# What Does the LexA Repressor DNA-Binding Domain-Containing Protein Ask of a Binder?

The target is the LexA repressor DNA-binding domain-containing protein from Lentibacillus.

Target sequence: MQLSDFERKLVTILKHNNKKGKVPSIRELEVRSGHSSDEIQKSVNDLINRNWIEENNGEWIVKNKLF

Starting binder sequence: MEELADLIYRYFRDAKNKNFLRELASKIKNGEPFSPETLEDAALIIFDALVLEGGASEDEAEEIVEGLSAEDIKYVFYLYLKRQ

Folding the sequences together gives this model.
Amino acid sequence: MQLSDFERKLVTILKHNNKKGKVPSIRELEVRSGHSSDEIQKSVNDLINRNWIEENNGEWIVKNKLF
Amino acid sequence: MEELADLIYRYFRDAKNKNFLRELASKIKNGEPFSPETLEDAALIIFDALVLEGGASEDEAEEIVEGLSAEDIKYVFYLYLKRQ
Repeated sequence: MQLSDFERKLVTILKHNNKKGKVPSIRELEVRSGHSSDEIQKSVNDLINRNWIEENNGEWIVKNKLF
Repeated sequence: MEELADLIYRYFRDAKNKNFLRELASKIKNGEPFSPETLEDAALIIFDALVLEGGASEDEAEEIVEGLSAEDIKYVFYLYLKRQ
């Protein structure tokens, strides 16, 4: 299952923040990715549907395994 | 520093929202210092570029970024912006 360049950016940023115990704001994601909040939200929703990301208590968590 | 600027260039090649980079360009042009928040954002971009474009592990990228002074970070983005 392949990720686009933008999707790889989001997963990498989120994974690092998950390890640090941080919840990135949408502003932080916009700054670090170079994409708009709308693009970020659409891609996160797609990644959730593809089981790359889980939403837990208002936090986006990168999953280590795929089914 | 040229290597880091090149990584940032490649990292942002597909970017559609460059508002932060425009803010940096203004501060560099005017000789303004980077605030702590701006320095943190800039450092995190260098980290992301090292991992995603530079082939660095997260540990390697963190070590490299931790070795950069505030002036180093500003200079990296100065070089990046000159290439534009």

Structures and outcomes here are all computed, and nothing has been measured.

## 1. E58K and E62D

On the binder's helix 4, E58 forms a salt bridge with the target's K19, and E62 forms one with the target's K20. The first change reverses a charge; the second keeps the charge on a shorter side chain. What do E58K and E62D do to the predicted strength of the complex?

They weaken it, by prediction, so the starting design remains the incumbent. D62 still pairs with K20, but K58 now sits close to K15, another positive charge. Repulsion there, plus the lost pairing with K19, probably explains the drop.

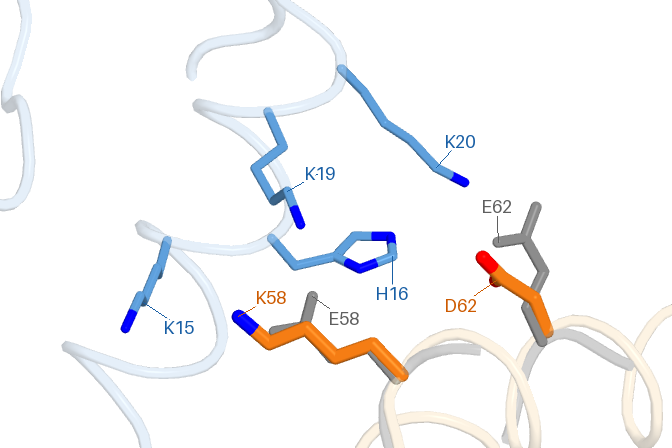
Close-up of E58K and E62D, old side chains in gray and new ones in orange, with the target's K15, H16, K19 and K20 in blue. Only one of the repeated predictions is pictured each time, with dashes for its possible hydrogen bonds; only those that persist from model to model count as bonds in the text.

## 2. Y11E and D41W

Y11, on the binder's helix 1, packs against the target's K9 and R32. Its backbone hydrogen-bonds to K9, and its side chain hydrogen-bonds to the backbone of R32. D41, on helix 3, pairs with R27 and packs on V31. Do Y11E and D41W make the modelled association less stable?

No, its predicted stability is about the same, and neither change is kept. E11 gains a salt bridge with K9 but loses R32, while W41 packs on R27, E28 and V31. Elsewhere, binder residues D14 and E37 lose their salt bridges and E23 gains one with R27. The gains and losses may simply offset each other.

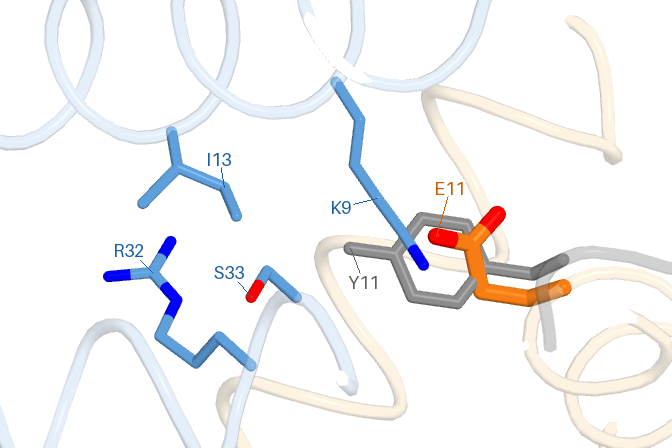
Close-up of Y11E, with the target's K9, I13, R32 and S33.

## 3. F20W and E40R

F20, on the binder's helix 2, packs on the target's V31. E40, on helix 3, has no steady contact with the target. I would like to ask, if you don't mind, whether F20W and E40R are bad news for the predicted binding.

Neither good nor bad, according to the model, and the incumbent stays. W20 still packs on V31, as one large aromatic replacing another plausibly would. R40 finds a salt bridge with the target's E28 but also lies close to K22, which shares its positive charge.

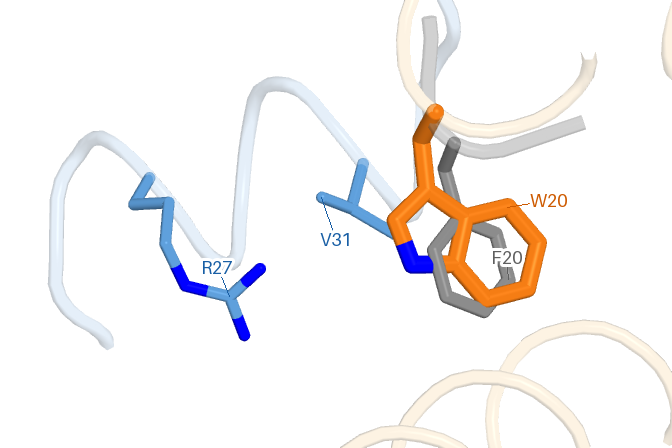
Close-up of F20W, with the target's R27 and V31.

## 4. K16T and D41L

K16 lies in a binder loop, where its backbone hydrogen-bonds with the backbone of the target's G34 and its side chain pairs with E39. D41, on helix 3, pairs with R27 and packs on V31. Is the variant with K16T and D41L going to bind the target worse?

No, better, the prediction says. Both changes are carried forward in a new incumbent. T16 keeps the backbone bond to G34 and adds hydrogen bonds to H35 and E39. L41 packs on E28 and V31, and E23 on the binder takes up a salt bridge with R27. A nonpolar residue beside V31 may help, but the variant cannot divide the credit between the two changes.

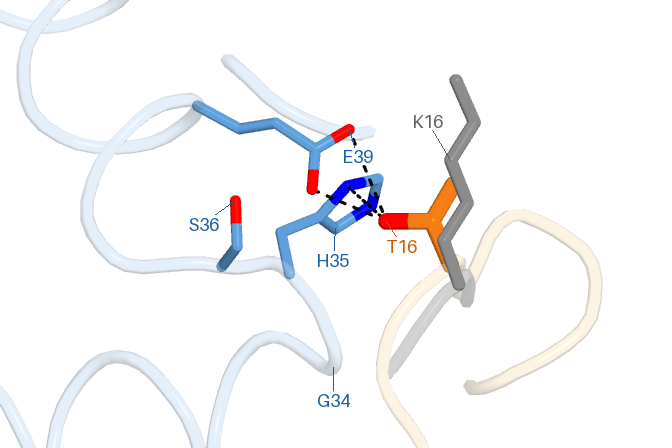
Close-up of K16T, with the target's G34, H35, S36 and E39.

## 5. F12L and L41N

F12, on the binder's helix 1, packs on the target's G34. The newly adopted L41 packs on E28 and V31. Weaker or stronger, by prediction: the binder with F12L and L41N?

Weaker, so neither change is kept. L12 makes only slight contact with K9 and S33, and N41 keeps V31 but not E28. The binder's E23 also loses its salt bridge with R27. Both positions give up nonpolar bulk, a likely cost, though the two effects cannot be separated here.

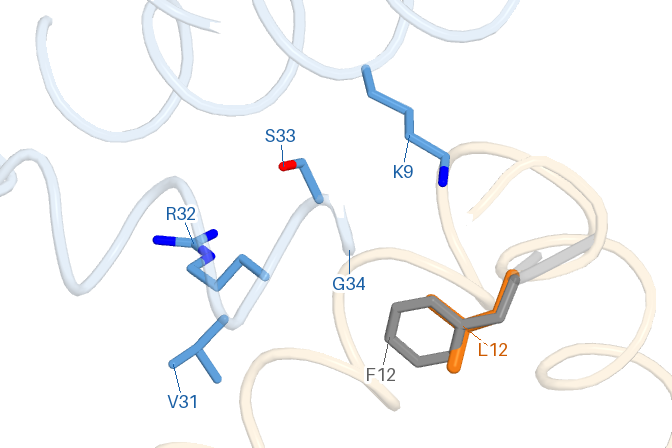
Close-up of F12L, with the target's K9, V31, R32, S33 and G34.

## 6. A15F

A15 sits in the loop after the binder's helix 1, its small side chain against the target's G34. The single change puts a large aromatic ring there. Does A15F do anything to predicted binding at all?

Yes, it is expected to weaken it, and A15 stays. F15 actually touches more of the target, packing on S33 as well as G34, while the binder's E58 loses a hydrogen bond to H16. Extra contact is evidently not enough; the likeliest reason is that the ring is too bulky for this spot.

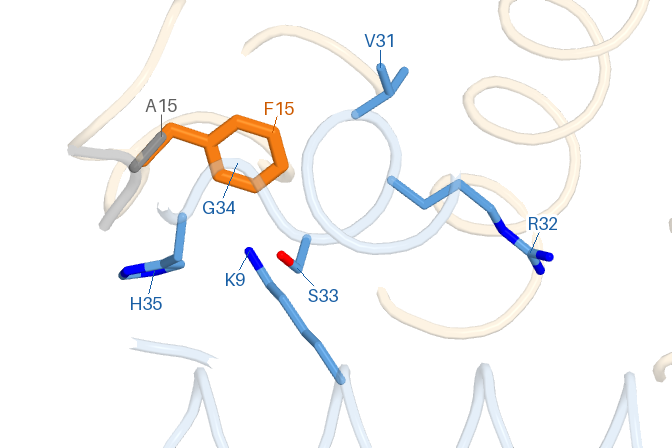
Close-up of A15F, with the target's K9, V31, R32, S33, G34 and H35.

## 7. D48R and E58Q

D48, on the binder's helix 3, forms a salt bridge with the target's R32. E58, on helix 4, pairs with K19 and hydrogen-bonds to H16. One change reverses a charge and the other removes one. What do D48R and E58Q do to the predicted strength of the complex?

They weaken it severely, in the model's estimate, and the incumbent stands. The prediction no longer settles on a docking arrangement that can be trusted, so there are no new contacts to interpret. Placing a positive R48 where D48 met the positive R32 is a probable cause, but E58Q may contribute.

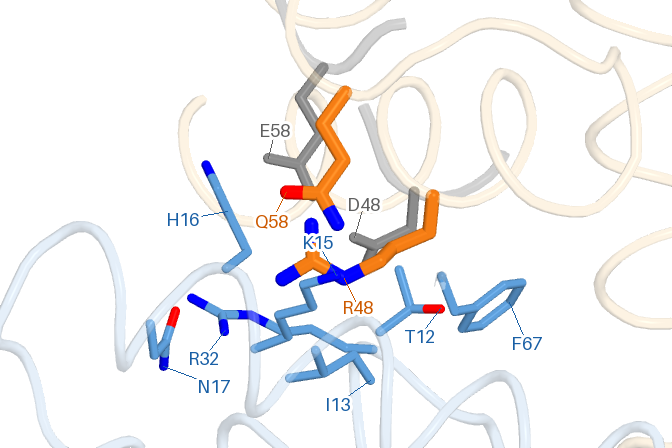
Close-up of D48R and E58Q, with the target's T12, I13, K15, H16, N17, R32 and F67.

## 8. Y11E and F20L

Y11E returns, now in the newer incumbent, where Y11 still packs on the target's K9 and R32 and hydrogen-bonds to both. Its partner is F20L, at the helix 2 residue that packs on V31. Do the two changes make the modelled association less stable?

Yes, it is predicted to be less stable, and both are dropped. E11 keeps its backbone bond to K9 and some packing there, but loses R32. L20 packs on E30 and V31, while the binder's L41 loses V31. The smaller, nonaromatic L20 may fill the space less well, though Y11E could share the blame.

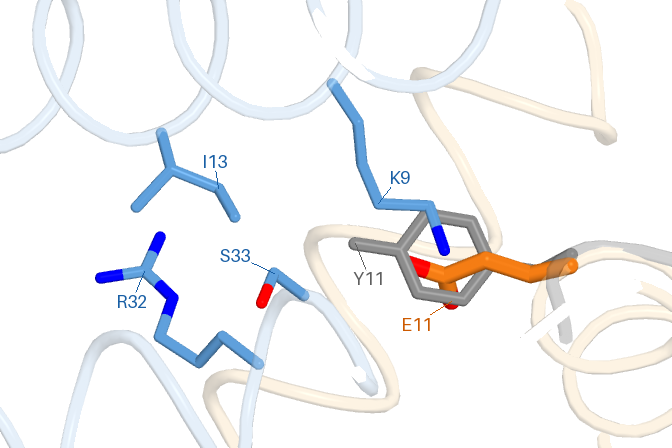
Close-up of Y11E in the newer incumbent, with the target's K9, I13, R32 and S33.

## 9. T16K and L52V

T16 hydrogen-bonds to the target's H35 and E39 through its side chain and to G34 through its backbone. L52, on the binder's helix 3, packs on K9 and T12. T16K restores the starting residue, and L52V trims a nonpolar one. I would like to ask, if you don't mind, whether this is bad news for the predicted binding.

Neither good nor bad, it seems from the computation, and the incumbent remains. K16 keeps G34, packs on H35 and regains its salt bridge with E39; V52 still packs on K9 and T12. On helix 4, D59 takes over the pairing with K19 as E58 lets go. Similar contacts fit a similar result.

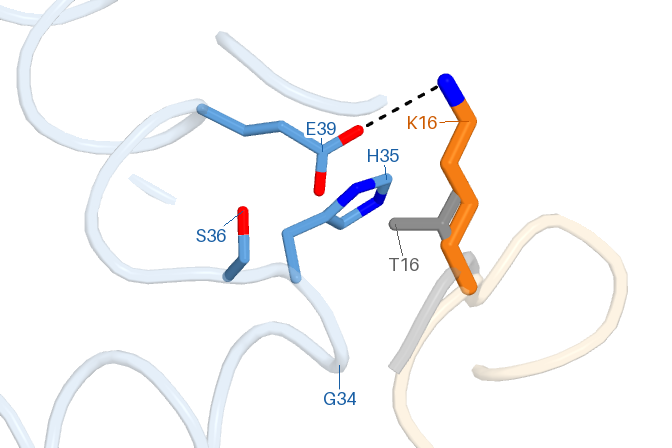
Close-up of T16K, with the target's G34, H35, S36 and E39.

## 10. T16H and I45E

T16 again gives up its place, this time to a ring-bearing residue. With it goes I45, a helix 3 residue that packs on the target's V31 and now becomes charged. Is the variant with T16H and I45E going to bind the target worse?

Yes, worse, by prediction, and the incumbent keeps both residues. H16 makes only faint contact with G34 and H35, without T16's hydrogen bonds. E45 still packs on V31, but nearby binder residues Y11, F12 and N17 each lose packing. The lost hydrogen bonds are a plausible cause, with I45E possibly adding to the harm.

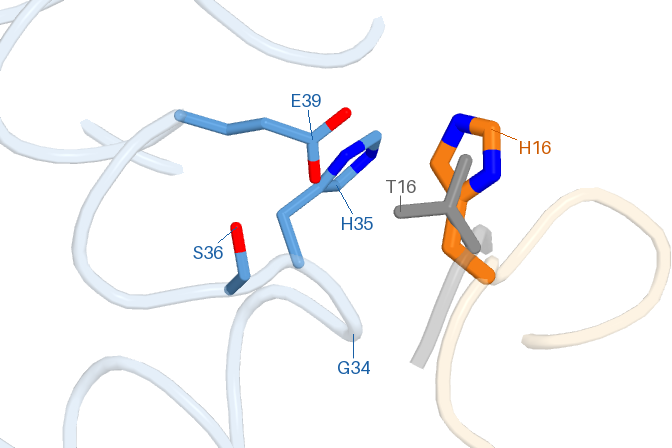
Close-up of T16H, with the target's G34, H35, S36 and E39.

## 11. F12S and D14Y

F12 packs on the target's G34. D14, in the following binder loop, pairs with K9 and hydrogen-bonds to H35 through both backbone and side chain. Weaker or stronger, by prediction: the binder with F12S and D14Y?

Weaker, so F12 and D14 stay. Neither S12 nor Y14 holds a steady contact with the target, and the binder's A15 loses its packing on G34. S12 is small and polar, and Y14 lacks the negative charge that met K9. Either loss could matter, and the variant does not rank them.

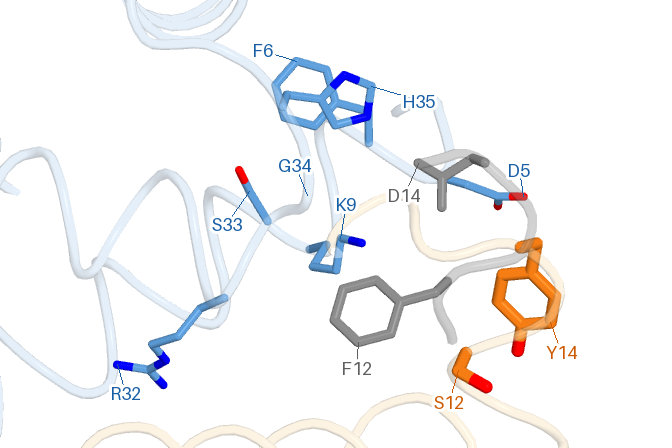
Close-up of F12S and D14Y, with the target's D5, F6, K9, R32, S33, G34 and H35.

## 12. R13K and L44D

R13, in a binder loop, only grazes the target's D5. L44, on helix 3, packs on R32, and L44D puts a negative charge there. Does the pair do anything to predicted binding at all?

Not really; the variant is modelled as neutral, and the incumbent carries on. K13 has no steady contact. D44 packs on R32 and forms a salt bridge with it, but sits close to E28, which is also negative. That attraction and repulsion may roughly cancel.

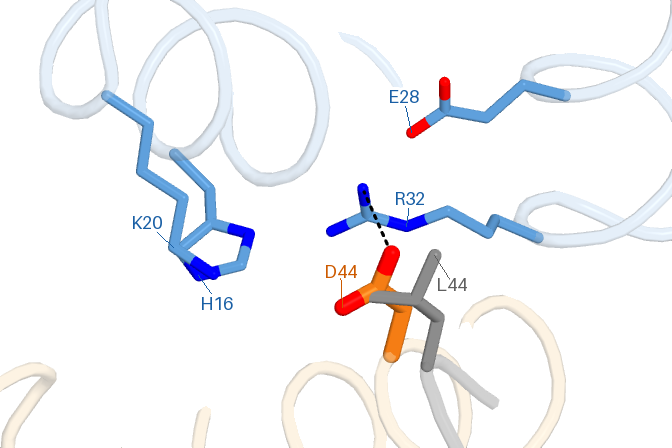
Close-up of L44D, with the target's H16, K20, E28 and R32.

## 13. I45A and D48S

I45 packs on the target's V31, and D48, further along the binder's helix 3, pairs with R32. Both changes shorten the side chain, and the second also removes a charge. What do I45A and D48S do to the predicted strength of the complex?

They weaken it greatly, the model suggests, and both original residues stay. A45 has no steady contact, and S48 only brushes I13 and R32. The likely cost is lost nonpolar packing together with a lost salt bridge, in shares that cannot be told apart.

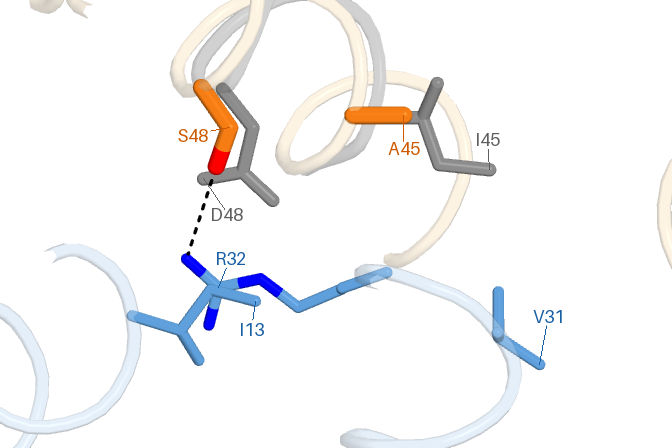
Close-up of D48S and I45A, with the target's I13, V31 and R32.

## 14. A43S

A43, on the binder's helix 3, has no steady contact with the target. This single change adds only a small hydroxyl group. Does A43S make the modelled association less stable?

No, its predicted stability is about the same, and the change is not adopted here. S43 does not contact the target either. The binder's R13 gains a salt bridge with D5, without a visible benefit to the prediction. A small change away from the interface would be expected to matter little.

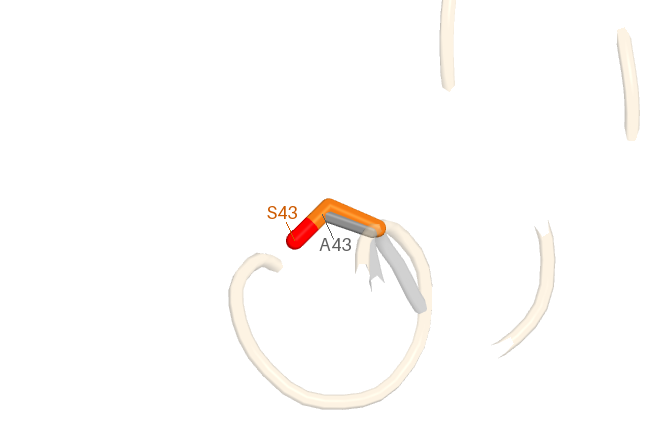
Close-up of A43S, with no target residue close enough to be drawn.

## 15. A43S and E58M

A43S comes back, now joined by a change on helix 4. There, E58 pairs with the target's K19 and hydrogen-bonds to H16, and E58M replaces its charge with a nonpolar chain. I would like to ask, if you don't mind, whether this is bad news for the predicted binding.

No, it is good news as far as the model can tell, and both changes enter the new incumbent. M58 packs on T12, K15 and H16, while the neighbouring D59 takes over the salt bridge with K19. Since A43S alone does next to nothing, E58M probably brings the gain, by adding nonpolar contact while K19 keeps a negative partner.

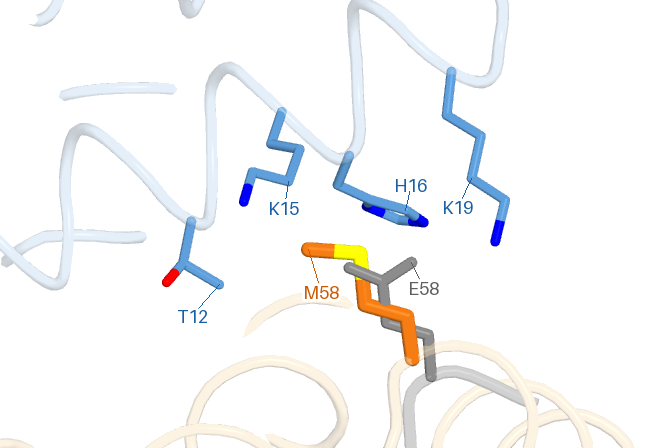
Close-up of E58M, with the target's T12, K15, H16 and K19.

## 16. L41E and D48W

L41 packs on the target's E28 and V31, and D48 pairs with R32. On the binder's helix 3, one change introduces a negative charge and the other swaps one for a large aromatic. Is this variant going to bind the target worse?

Yes, much worse, by prediction, and the incumbent is untouched. No dependable docked arrangement emerges, so the new contacts cannot be read. E41 would face the like charge of E28, and W48 cannot pair with R32; either may contribute.

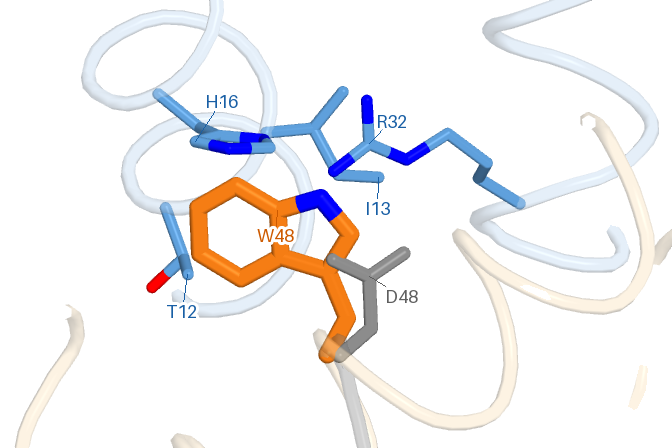
Close-up of D48W, the variant laid onto the earlier design's pose, with the target's T12, I13, H16 and R32.

## 17. F12W and D59N

F12 packs on the target's G34, and D59, on the binder's helix 4, now holds the salt bridge with K19. F12W enlarges an aromatic, and D59N removes a charge. Weaker or stronger, by prediction: the binder with both?

Weaker, so F12 and D59 remain. W12 reaches K9, V31, R32 and G34, but only lightly, and N59 scarcely meets K19. The missing charge at 59 is a reasonable suspect, as is a ring too large for position 12.

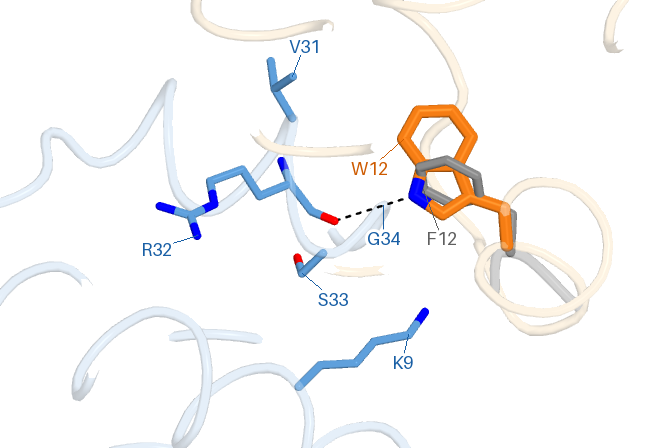
Close-up of F12W, with the target's K9, V31, R32, S33 and G34.

## 18. Y11I

Y11 packs on the target's K9 and R32, hydrogen-bonds to K9 through its backbone, and reaches the backbone of R32 with its side chain. I11 is nonpolar and has no hydroxyl. Does this single change do anything to predicted binding at all?

Yes, it is predicted to strengthen it, and Y11I joins the incumbent. Yet the only contact listed for I11 is the backbone hydrogen bond to K9; the packing and the bond to R32 are gone. The contacts therefore do not explain the gain.

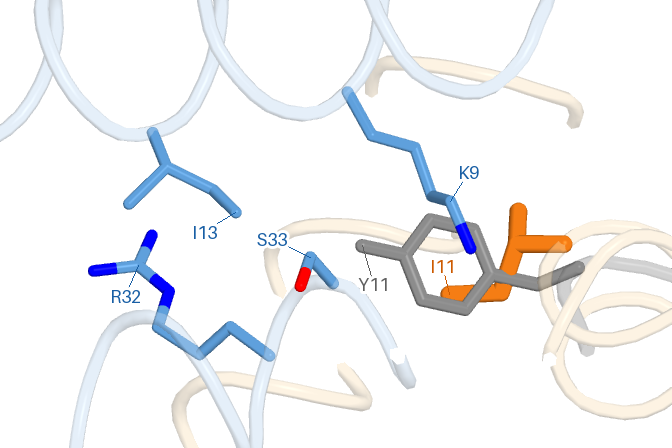
Close-up of Y11I, with the target's K9, I13, R32 and S33.

## 19. L44F and F47L

L44 packs on the target's R32 and F47 on H16, both from the binder's helix 3. The two changes move the aromatic ring from one position to the other. What do they do to the predicted strength of the complex?

Nothing notable, the model indicates, and the incumbent keeps L44 and F47. F44 packs on H16, E28 and R32, and L47 still packs on H16, but M58 loses T12. Nonpolar contact is largely preserved, which may be why the result hardly moves.

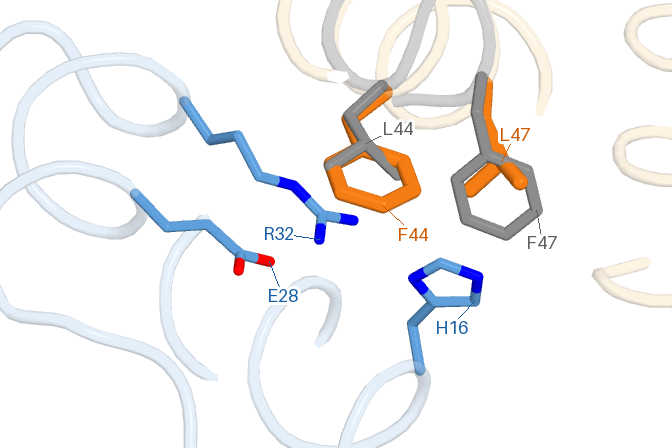
Close-up of L44F and F47L, with the target's H16, E28 and R32.

## Which design stands at the end?

The best design carries Y11I, K16T, D41L, A43S and E58M, and is predicted to bind far better than the starting design.

Final binder sequence: MEELADLIYRIFRDATNKNFLRELASKIKNGEPFSPETLELASLIIFDALVLEGGASMDEAEEIVEGLSAEDIKYVFYLYLKRQ

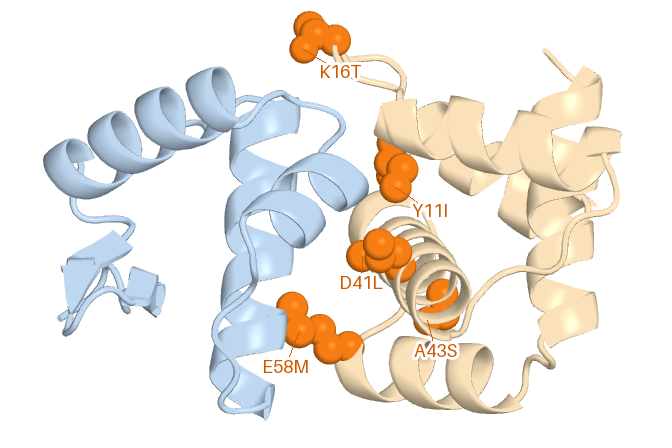
The whole final complex, target in pale blue and binder in pale orange, with the side chains that differ from the start as orange spheres.

## What does this target want from a binder?

The predictions favor negative charge opposite the target's many lysines and arginines. D48 facing R32 looks most important: every variant that replaces it falls far behind, though always with a second change. D14 near K9, D59 near K19 and E62 near K20 fit the same pattern. A positive charge at 48 or 58 is best avoided.

Between the charges, they favor nonpolar side chains. L41 and I45 suit V31, and polar or charged replacements at either appear only in weaker variants. M58 suits T12, K15 and H16. Position 20 seems to prefer an aromatic, while 44, 47 and 52 tolerate some exchange.

Near G34, fit matters. A15 should stay small, and F12 outperforms the smaller and larger residues tried, though never in isolation. T16 offers hydrogen bonds to H35 and E39; lysine also serves there, while histidine looks poor. At position 11, isoleucine is favored for reasons the contacts leave open.